# Reading an antibody's interface with TetD, swap by swap

A lone threonine sat in a short loop between helices, with an asparagine and a glutamate just after it. That loop and the nearby helices formed our site on the transposon Tn10 TetD protein, and the binder was an antibody Fv. Every structure and binding outcome here was computed, and none was measured.

The target sequence: MDLLKDMNTAMKYIEENLTNEIDFKVVARLAHCSEYHFKRMFSFLAGISLSEYIRRRRLSLAAFELHKSNVKVIDIALKCKRQIVPTY

The starting Fv: VH: EVQLVQSGAEVKKPGESLKISCKGSGYDFANLYLGWVRQMPGKGLEWMGMILPKDSLTRYSPSFQGQVTISADKSITTAYLQWSSLKASDTAMYYCARGLTPKDKDGKVPWGQGTLVTVSS VL: DIVMTQTPLSSPVTLGQPASISCRSSQSLVTSIGVNQLSWLQQRPGQPPRLLIYKASNRASGVPDRFSGSGAGTDFTLKISRVEAEDVGVYYCMQDRKAPRTFGGGTKVEIK

The two are predicted to dock like this:
């Protein structure tokens, strides 16, 4: 199995649960590694901690919904990409 | 034991401000979403919004955006729902609830006992 | 917003007989890992709501086994196999697949 595919599956779960509690036991199961190993691997690849990524994603999602009618979608998307995790 | 204890019933006049509270205990308050739900007399449940206290991250239902303020104080594990100027239509029961999916081992999601807010002359 | 439609609005039931409550969502509630983000709540008269069923079919702690949830995607059902006097109240479905979270309109279960 491809390590990148396993990580991408775990990241989809995280993205779908940004407005819910994230169960890191589920993340670990989806990624076929420990929570600790997943967090370290993520930090290496993304350049920021998983917790900081989740915090930024939650903030970005809330800002987008708050300003939906009056905010340029492109500006929000560019800020998210500049702080990046791998594209999907 | 996980508990959510809300402040007592309120009787107010239109135009007055109000801040009601929800104190959590027995769980990791800062790292779990806490939501507010309105129930108007004789009506169903309406989700108002929620807060993640760790980051003071709030999200509101569109119907309530700009109508109320949700906040939290992590040091006393307490969330708040606040109006700057009450209307008669704010008369309702207000509940706080920790998340809507239980954690693995406790199997429960607690709700507060409710705070009745009555706004009239 | 995801619209949640419950039927029936009222379910008068003879003690010991089954009750069945339907909930339909305007969008699919299933996640990429196959989890249906649908909950059922019970509100007894004069009490706060309490969780009965989460993730479509899992009973919350302390909920009797006469309550069961089923369904997937957009169509969900709560069943009470044998209604007891303590089951009187209003039942709500609720989704947390997408913000804002939304409730069904409620189904009143009462003894006839």
């Amino acid at each position: 199995m491809d390590l990148l595919k396993d990580m991408n599956t775990a990241m989809k779960y995280i993205e779908e649960n940004l407005t819910n509690e994230i169960d890191f036991k589920v993340v670990a199961r989806l990624a076929h590694c420990s929570e600790y190993h997943f967090k370290r691997m993520f930090s290496f690849l993304a350049g920021i901690s998983l917790s900081e990524y989740i915090r930024r994603r939650r903030l970005s999602l809330a800002a987008f919904e708050l300003h939906k009618s009056n905010v340029k979608v492109i500006d929000i998307a560019l800020k998210c990409k500049r702080q990046i995790v791998p594209t999907y | 034991e996980v508990q959510l204890v809300q402040s007592g019933a309120e009787v107010k006049k239109p135009g007055e401000s109000l801040k009601i509270s929800c104190k959590g205990s027995g769980y990791d308050f800062a790292n779990l979403y806490l939501g507010w739900v309105r129930q108007m007399p004789g009506k169903g449940l309406e989700w108002m919004g929620m807060i993640l206290p760790k980051d003071s991250l709030t999200r509101y239902s569109p119907s309530f955006q700009g109508q109320v303020t949700i906040s939290a104080d992590k040091s006393i594990t307490t969330a708040y729902l606040q109006w700057s100027s009450l209307k008669a239509s704010d008369t309702a029961m207000y509940y706080c609830a920790r998340g809507l999916t239980p954690k693995d081992k406790d199997g429960k999601v607690p709700w507060g006992q409710g705070t009745l807010v009555t706004v009239s002359s | 917003d995801i619209v949640m439609t419950q039927t029936p609005l009222s379910s008068p039931v003879t003690l010991g007989q089954p009750a069945s409550i339907s909930c339909r969502s305007s969008q699919s509630l299933v996640t990429s890992i196959g989890v249906n983000q649908l909950s059922w709540l019970q509100q007894r008269p004069g009490q706060p709501p309490r969780l009965l069923i989460y993730k479509a079919s899992n009973r919350a702690s302390g909920v009797p086994d006469r309550f069961s949830g089923s369904g997937a995607g957009t169509d969900f059902t709560l069943k009470i196999s044998r209604v007891e006097a303590e089951d009187v109240g209003v039942y709500y479905c609720m989704q947390d697949r997408k913000a804002p979270r939304t409730f069904g309109g409620g189904t009143k279960v009462e003894i006839k």

H: and L: mark the antibody's heavy and light chains, and unprefixed residues are the target's. Numbering runs sequentially along each chain. Each round began from the best design so far, which we'll call the template.

## Round 1: H:Asp55

Serine in place of H:Asp55 made predicted binding much weaker. The aspartate, in CDR-H2, had rested against Arg55, and the variant could not be placed reliably on the target. Losing a negative charge beside that arginine was a plausible cause.

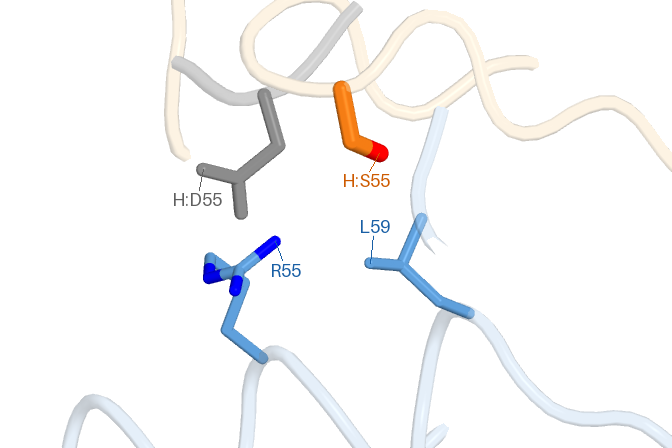
Serine (orange) in place of H:Asp55 (gray), with target residues Arg55 and Leu59 in blue. Dashes in these pictures mark polar contacts in a single prediction; the description keeps to bonds found in a majority of the models.

## Round 2: H:Gly99 and L:Thr31

Tyrosines in place of both H:Gly99 and L:Thr31 were computed to be strongly unfavorable. The glycine had grazed Glu21, while the threonine lay against Glu16. No dependable complex emerged, perhaps because one or both rings lacked room.

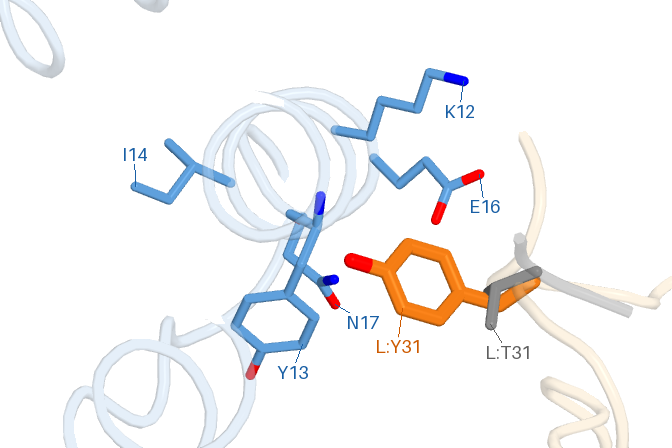
Tyrosine in place of L:Thr31, overlaid on the template's pose near Tyr13, Glu16 and Asn17.

## Round 3: H:Leu32 and H:Gly99

With tyrosines in place of H:Leu32 and H:Gly99, the design underperformed badly in silico. Both original residues had bordered Glu21, and the new arrangement was uncertain. H:Tyr99 had now featured in two setbacks, which made it a suspect, though it had not been tested alone.

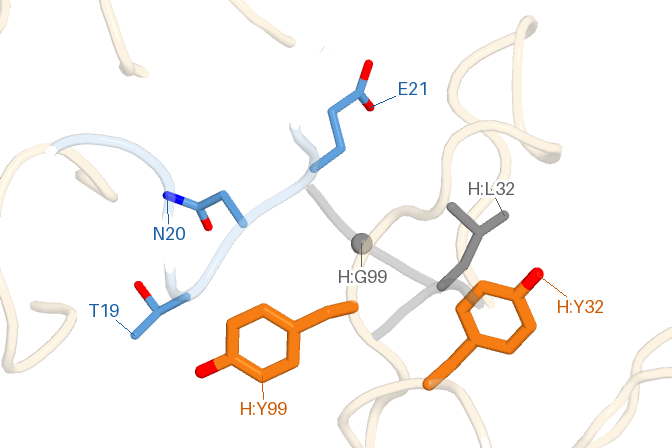
Tyrosines in place of H:Leu32 and H:Gly99, with Thr19, Asn20 and Glu21.

## Round 4: H:Asp104

Asparagine in place of H:Asp104 left predicted binding essentially unchanged. Neither side chain kept a lasting contact with the target, so this CDR-H3 charge seemed to matter little. The starting design remained the template.

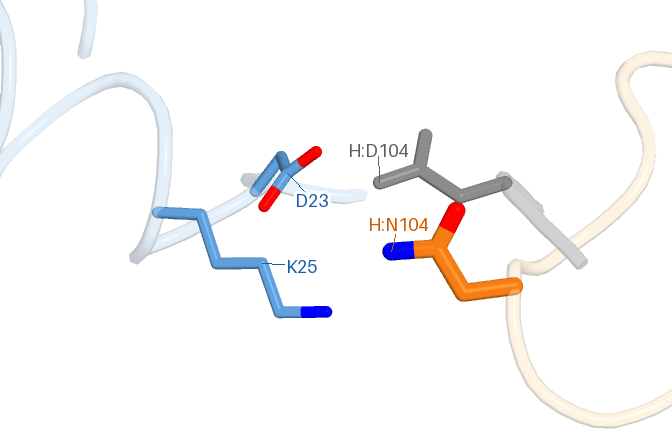
Asparagine in place of H:Asp104, with Asp23 and Lys25.

## Round 5: H:Leu57 and L:Ala99

Isoleucine in place of H:Leu57, with valine in place of L:Ala99, made predicted binding much stronger, and both entered the template. The partners stayed the same: Arg58 and Leu59 for the isoleucine, Thr19 for the valine. Elsewhere, L:Arg101 gained a hydrogen bond to Thr19 and H:Thr101 settled against Glu21, while the backbone of H:Tyr33 lost its bond to Glu21.

Both new side chains branch close to the backbone, and these compact hydrophobic shapes may have fitted more snugly. Because they arrived together, neither could take the credit alone.

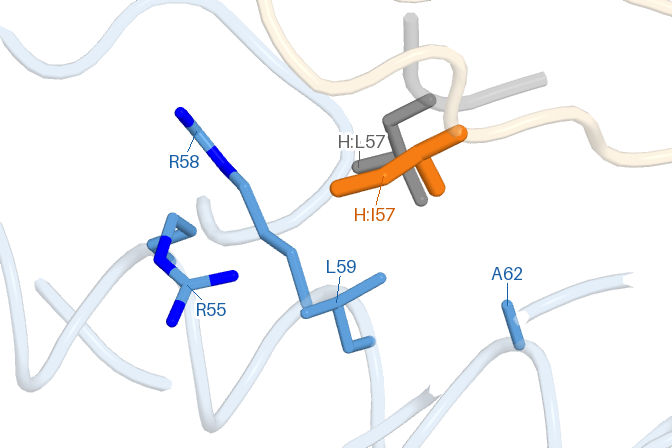
Isoleucine in place of H:Leu57, with Arg55, Arg58, Leu59 and Ala62.

## Round 6: H:Tyr33

Alanine in place of H:Tyr33 was computed to be highly unfavorable. The tyrosine had covered Thr19 and Asn20 and hydrogen-bonded to the backbone of Leu18. A methyl group could hardly do either job, which probably explained why no convincing complex was found.

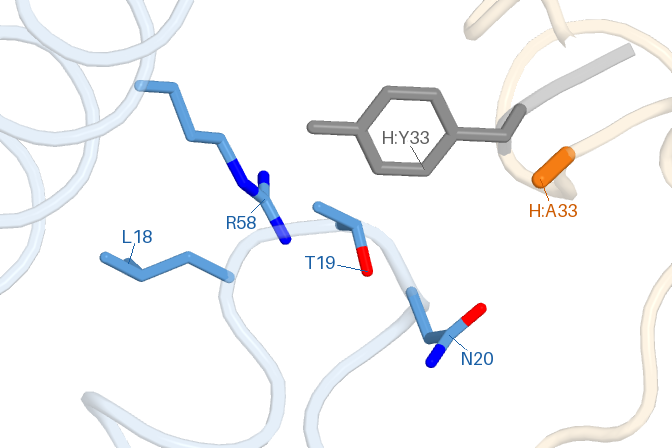
Alanine in place of H:Tyr33, with Leu18, Thr19, Asn20 and Arg58.

## Round 7: H:Thr58 and L:Arg101

Methionine in place of H:Thr58, plus asparagine in place of L:Arg101, underperformed in silico. The methionine only brushed Ala62, as the threonine had. But the arginine had hydrogen-bonded to Thr19, its backbone included, and to Asn20, whereas the shorter asparagine held no stable contact. L:Gln37 also lost its bond to Asn17. Losing the arginine's reach looked the likelier cause.

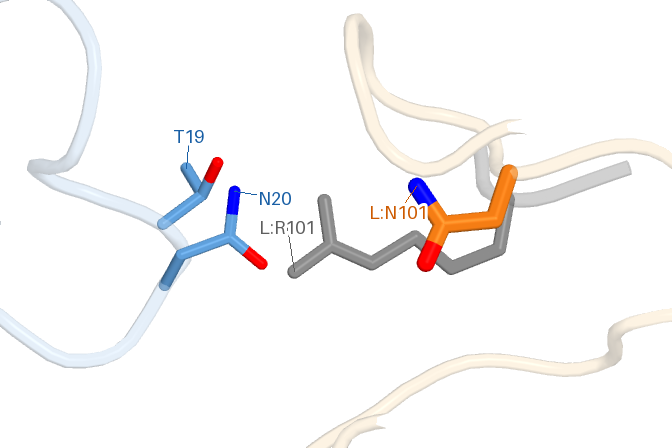
Asparagine in place of L:Arg101, with Thr19 and Asn20.

## Round 8: L:Arg101

With leucine in place of L:Arg101, predicted binding was far weaker. The model gave no trustworthy placement, but this swap isolated the position. Leucine's side chain cannot donate hydrogen bonds, so the loop at Thr19 and Asn20 presumably lost a polar partner.

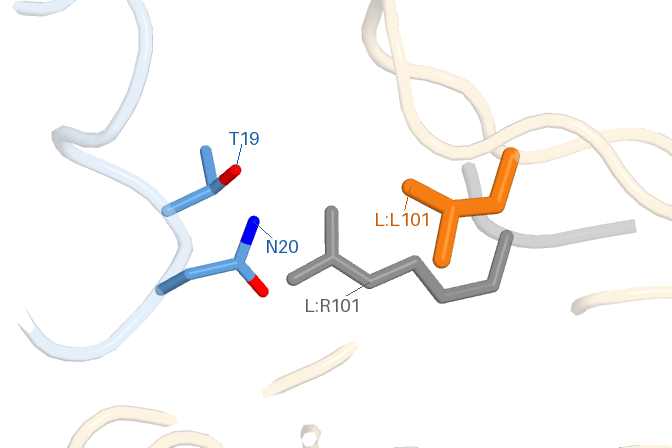
Leucine in place of L:Arg101, with Thr19 and Asn20.

## Round 9: L:Ser32 and L:Gln37

Lysine in place of L:Ser32 and arginine in place of L:Gln37 were together computed to be very unfavorable. The serine had touched Lys12 and hydrogen-bonded to Glu16 through its backbone and hydroxyl, while the glutamine had bonded to Asn17. Without a reliable structure, the effects of these two longer, positive side chains could not be separated.

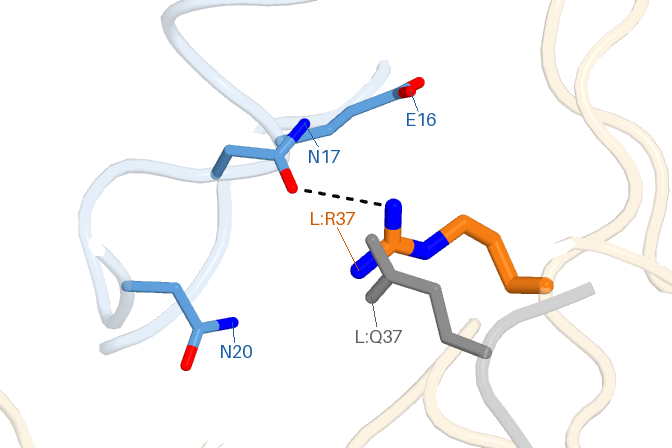
Arginine in place of L:Gln37, with Glu16, Asn17 and Asn20.

## Round 10: H:Asn31 and L:Ser32

Aspartate in place of H:Asn31, with threonine in place of L:Ser32, roughly tied the template in silico and was not kept. Threonine preserved the hydroxyl and the bonds to Glu16, which may be why it was tolerated. The aspartate lost only a faint touch on Glu21.

Other shifts had little net effect. The contact with Lys12 lapsed, as did those of H:Thr101 with Glu21 and L:Gln37 with Asn17, and H:Lys54 came near the like-charged Arg58.

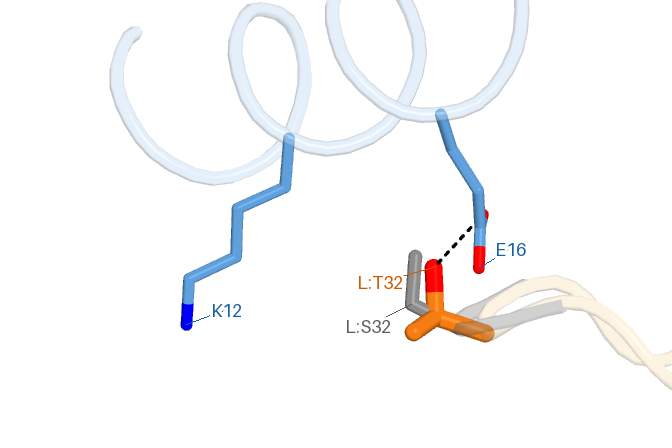
Threonine in place of L:Ser32, with Lys12 and Glu16.

## Round 11: L:Arg101

Glycine in place of L:Arg101 weakened predicted binding sharply. No side chain remained to reach Thr19 or Asn20, and the complex was poorly defined. Since glycine adds no bulk, this pointed to missing arginine interactions more than to crowding.

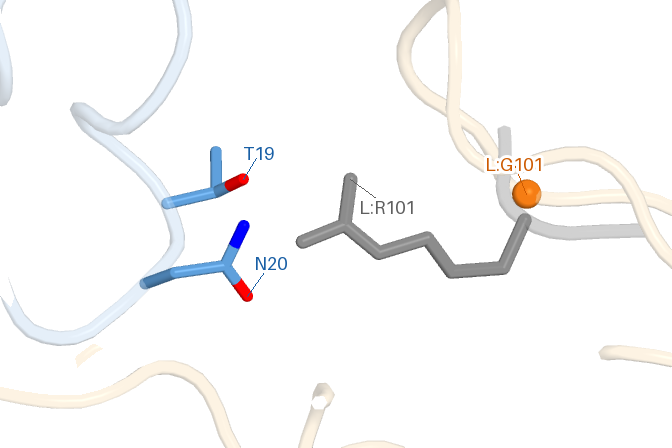
Glycine in place of L:Arg101, with Thr19 and Asn20.

## Round 12: H:Thr101 and L:Ser32

Serine in place of H:Thr101, paired with lysine in place of L:Ser32, underperformed by a wide margin in silico. The threonine had leaned on Glu21, and the variant's contacts could not be read with confidence. As in round 9, the lysine removed a hydroxyl that bonded to Glu16, and it may have put a positive charge too near Lys12.

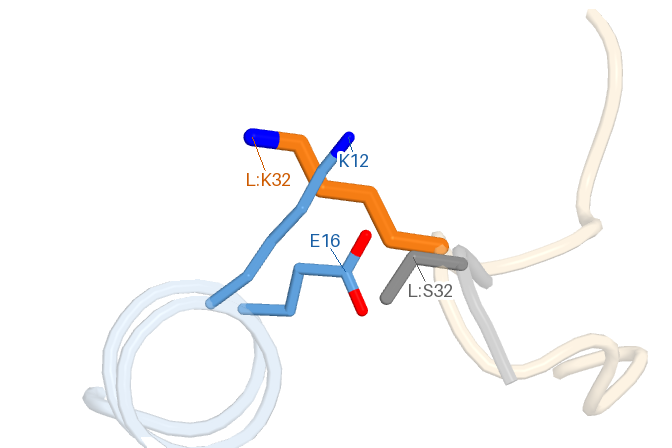
Lysine in place of L:Ser32, overlaid on the template's pose beside Lys12 and Glu16.

## Round 13: H:Tyr33

Tryptophan in place of H:Tyr33 was computed to be favorable and joined the template. The larger ring still lay over Thr19 and Asn20, but it hydrogen-bonded to the backbone of Asn20 instead of Leu18. Its broad face and ring NH apparently suited the loop, even though the bond from L:Gln37 to Asn17 was lost.

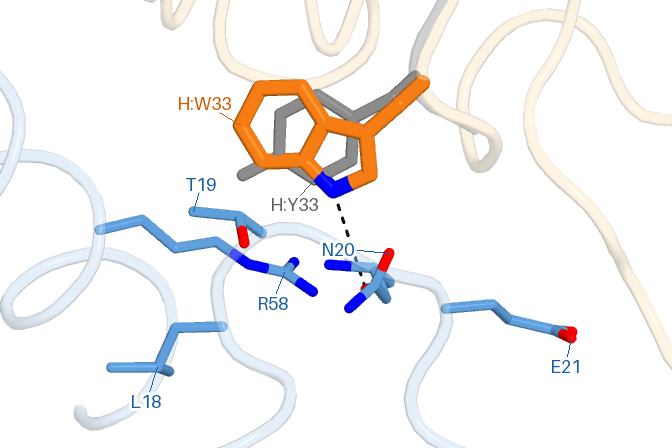
Tryptophan in place of H:Tyr33, with Leu18 through Glu21 and Arg58.

## Round 14: L:Arg101

Phenylalanine in place of L:Arg101 gave far weaker predicted binding. The ring merely skimmed Thr19 and Asn20, where arginine had made hydrogen bonds. Taken with asparagine, leucine and glycine, it suggested that this position needed length and hydrogen-bond donors together.

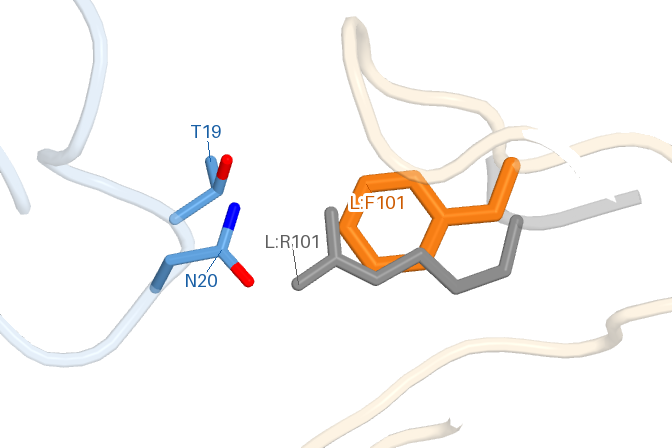
Phenylalanine in place of L:Arg101, with Thr19 and Asn20.

## Round 15: H:Met50 and L:Ile33

Isoleucine in place of H:Met50, with alanine in place of L:Ile33, was computed to be unfavorable. Methionine's contact with Thr19 dwindled to a light touch. L:Ile33 had nestled against Tyr13 and Leu30, while alanine scarcely reached Tyr13 and Glu16. L:Gln37 regained its bond to Asn17, but poorer packing at either site, or both, probably outweighed it.

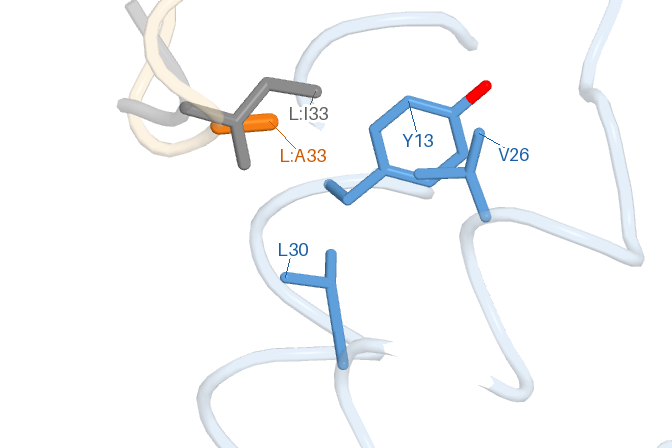
Alanine in place of L:Ile33, with Tyr13, Val26 and Leu30.

## Round 16: L:Ser32

With glycine in place of L:Ser32, the Fv underperformed severely in silico. No clear binding geometry remained. Glycine removed the hydroxyl that had held Glu16 and may also have loosened CDR-L1, a reading consistent with the earlier tolerance of threonine.

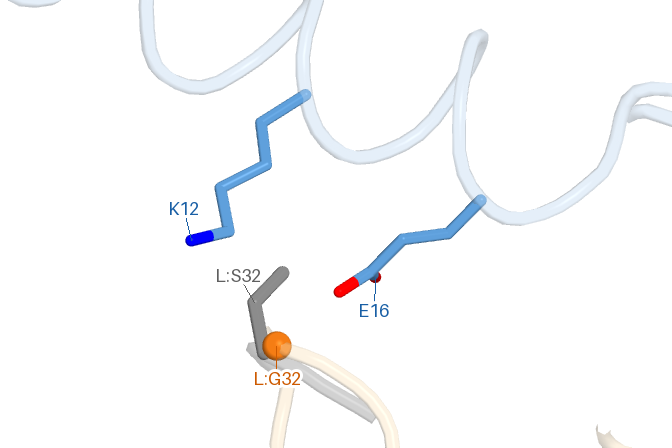
Glycine in place of L:Ser32, overlaid on the template's pose beside Lys12 and Glu16.

## Round 17: H:Thr101 and L:Gln37

Serine in place of H:Thr101, with arginine in place of L:Gln37, outperformed the template in silico, and both were carried forward. The serine only grazed Glu21, like the threonine in this template. The glutamine had hardly reached Asn17 and Asn20, but arginine lay along Asn20, hydrogen-bonded to it and formed a salt bridge with Glu21. That glutamate also gained a salt bridge with L:Lys55 and traded contact with H:Leu32 for H:Leu100.

Positive charge around Glu21 offered a likely explanation, although neither swap was isolated. Each had earlier fared badly alongside L:Lys32, which deepened suspicion of that lysine.

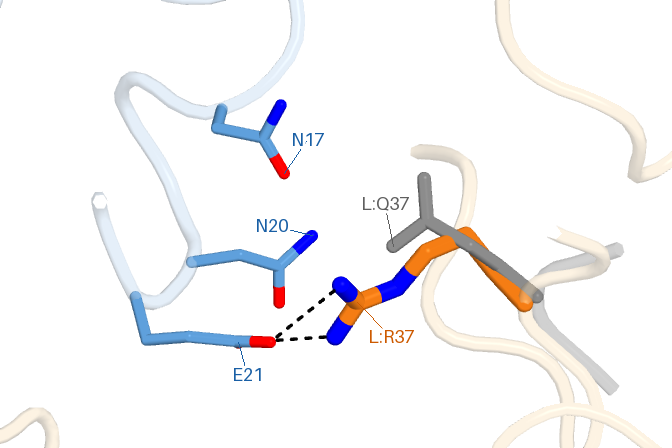
Arginine in place of L:Gln37, with Asn17, Asn20 and Glu21.

## Round 18: H:Asp55 and H:Arg59

Proline in place of H:Asp55 and glycine in place of H:Arg59 left predicted binding much weaker. Proline still met Arg55, though without a complementary charge, and glycine gave up the arginine's contact with Ala62. Across the interface, L:Asp96 gained packing against Asn20 while L:Arg37 lost its hydrogen bond there. Either swap might have disturbed the CDR-H2 backbone, since proline restricts it and glycine frees it.

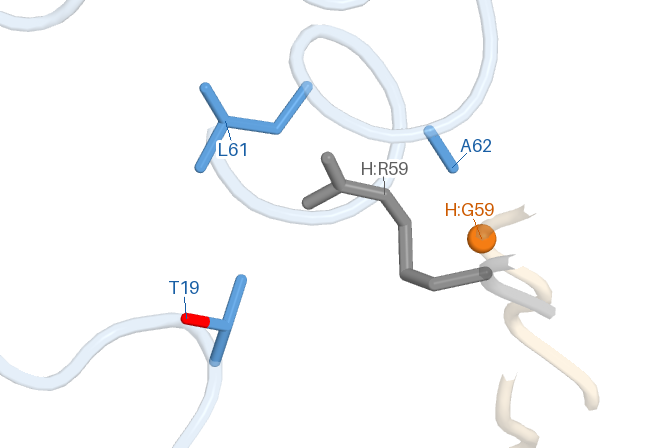
Glycine in place of H:Arg59, with Thr19, Leu61 and Ala62.

## What the target wanted

The best design came from round 17, with predicted binding far stronger than the start's. It carried H:Trp33, H:Ile57, H:Ser101, L:Arg37 and L:Val99.

Its sequence: VH: EVQLVQSGAEVKKPGESLKISCKGSGYDFANLWLGWVRQMPGKGLEWMGMILPKDSITRYSPSFQGQVTISADKSITTAYLQWSSLKASDTAMYYCARGLSPKDKDGKVPWGQGTLVTVSS VL: DIVMTQTPLSSPVTLGQPASISCRSSQSLVTSIGVNRLSWLQQRPGQPPRLLIYKASNRASGVPDRFSGSGAGTDFTLKISRVEAEDVGVYYCMQDRKVPRTFGGGTKVEIK

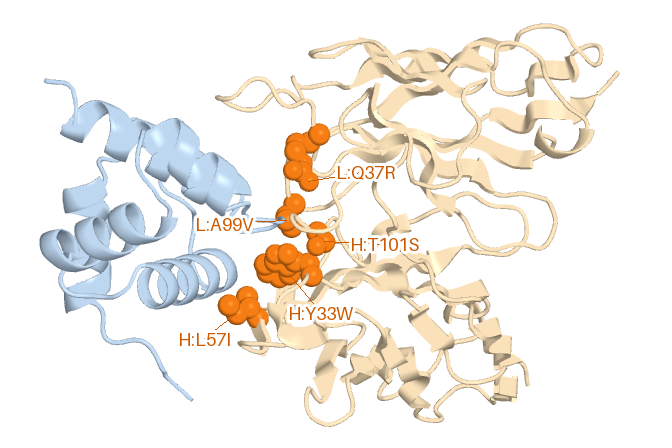
The whole final complex, with the target pale blue, the binder pale orange and the side chains that differ from the start as orange spheres.

The predictions favored a binder that enclosed the loop from Thr19 to Glu21. That meant a large aromatic hydrogen-bond donor at H:Trp33, a long polar reach from L:Arg101, and hydrophobic support for Thr19 from H:Met50 and L:Val99. In the best model, L:Arg37 and L:Lys55 supplied positive charge to Glu21.

On the helices, they favored a small hydroxyl side chain at L:Ser32 for Glu16 and an acid at H:Asp55 beside Arg55. Paired swaps also suggested branched hydrophobic side chains at L:Ile33, against Tyr13 and Leu30, and at H:Ile57, against Arg58 and Leu59.

The predictions argued against replacing L:Arg101, stripping the ring from H:Trp33, or losing the hydroxyl of L:Ser32 or the charge of H:Asp55. With less certainty, because those swaps came in pairs, they also disfavored tyrosine in place of H:Gly99 and the proline and glycine tried in CDR-H2.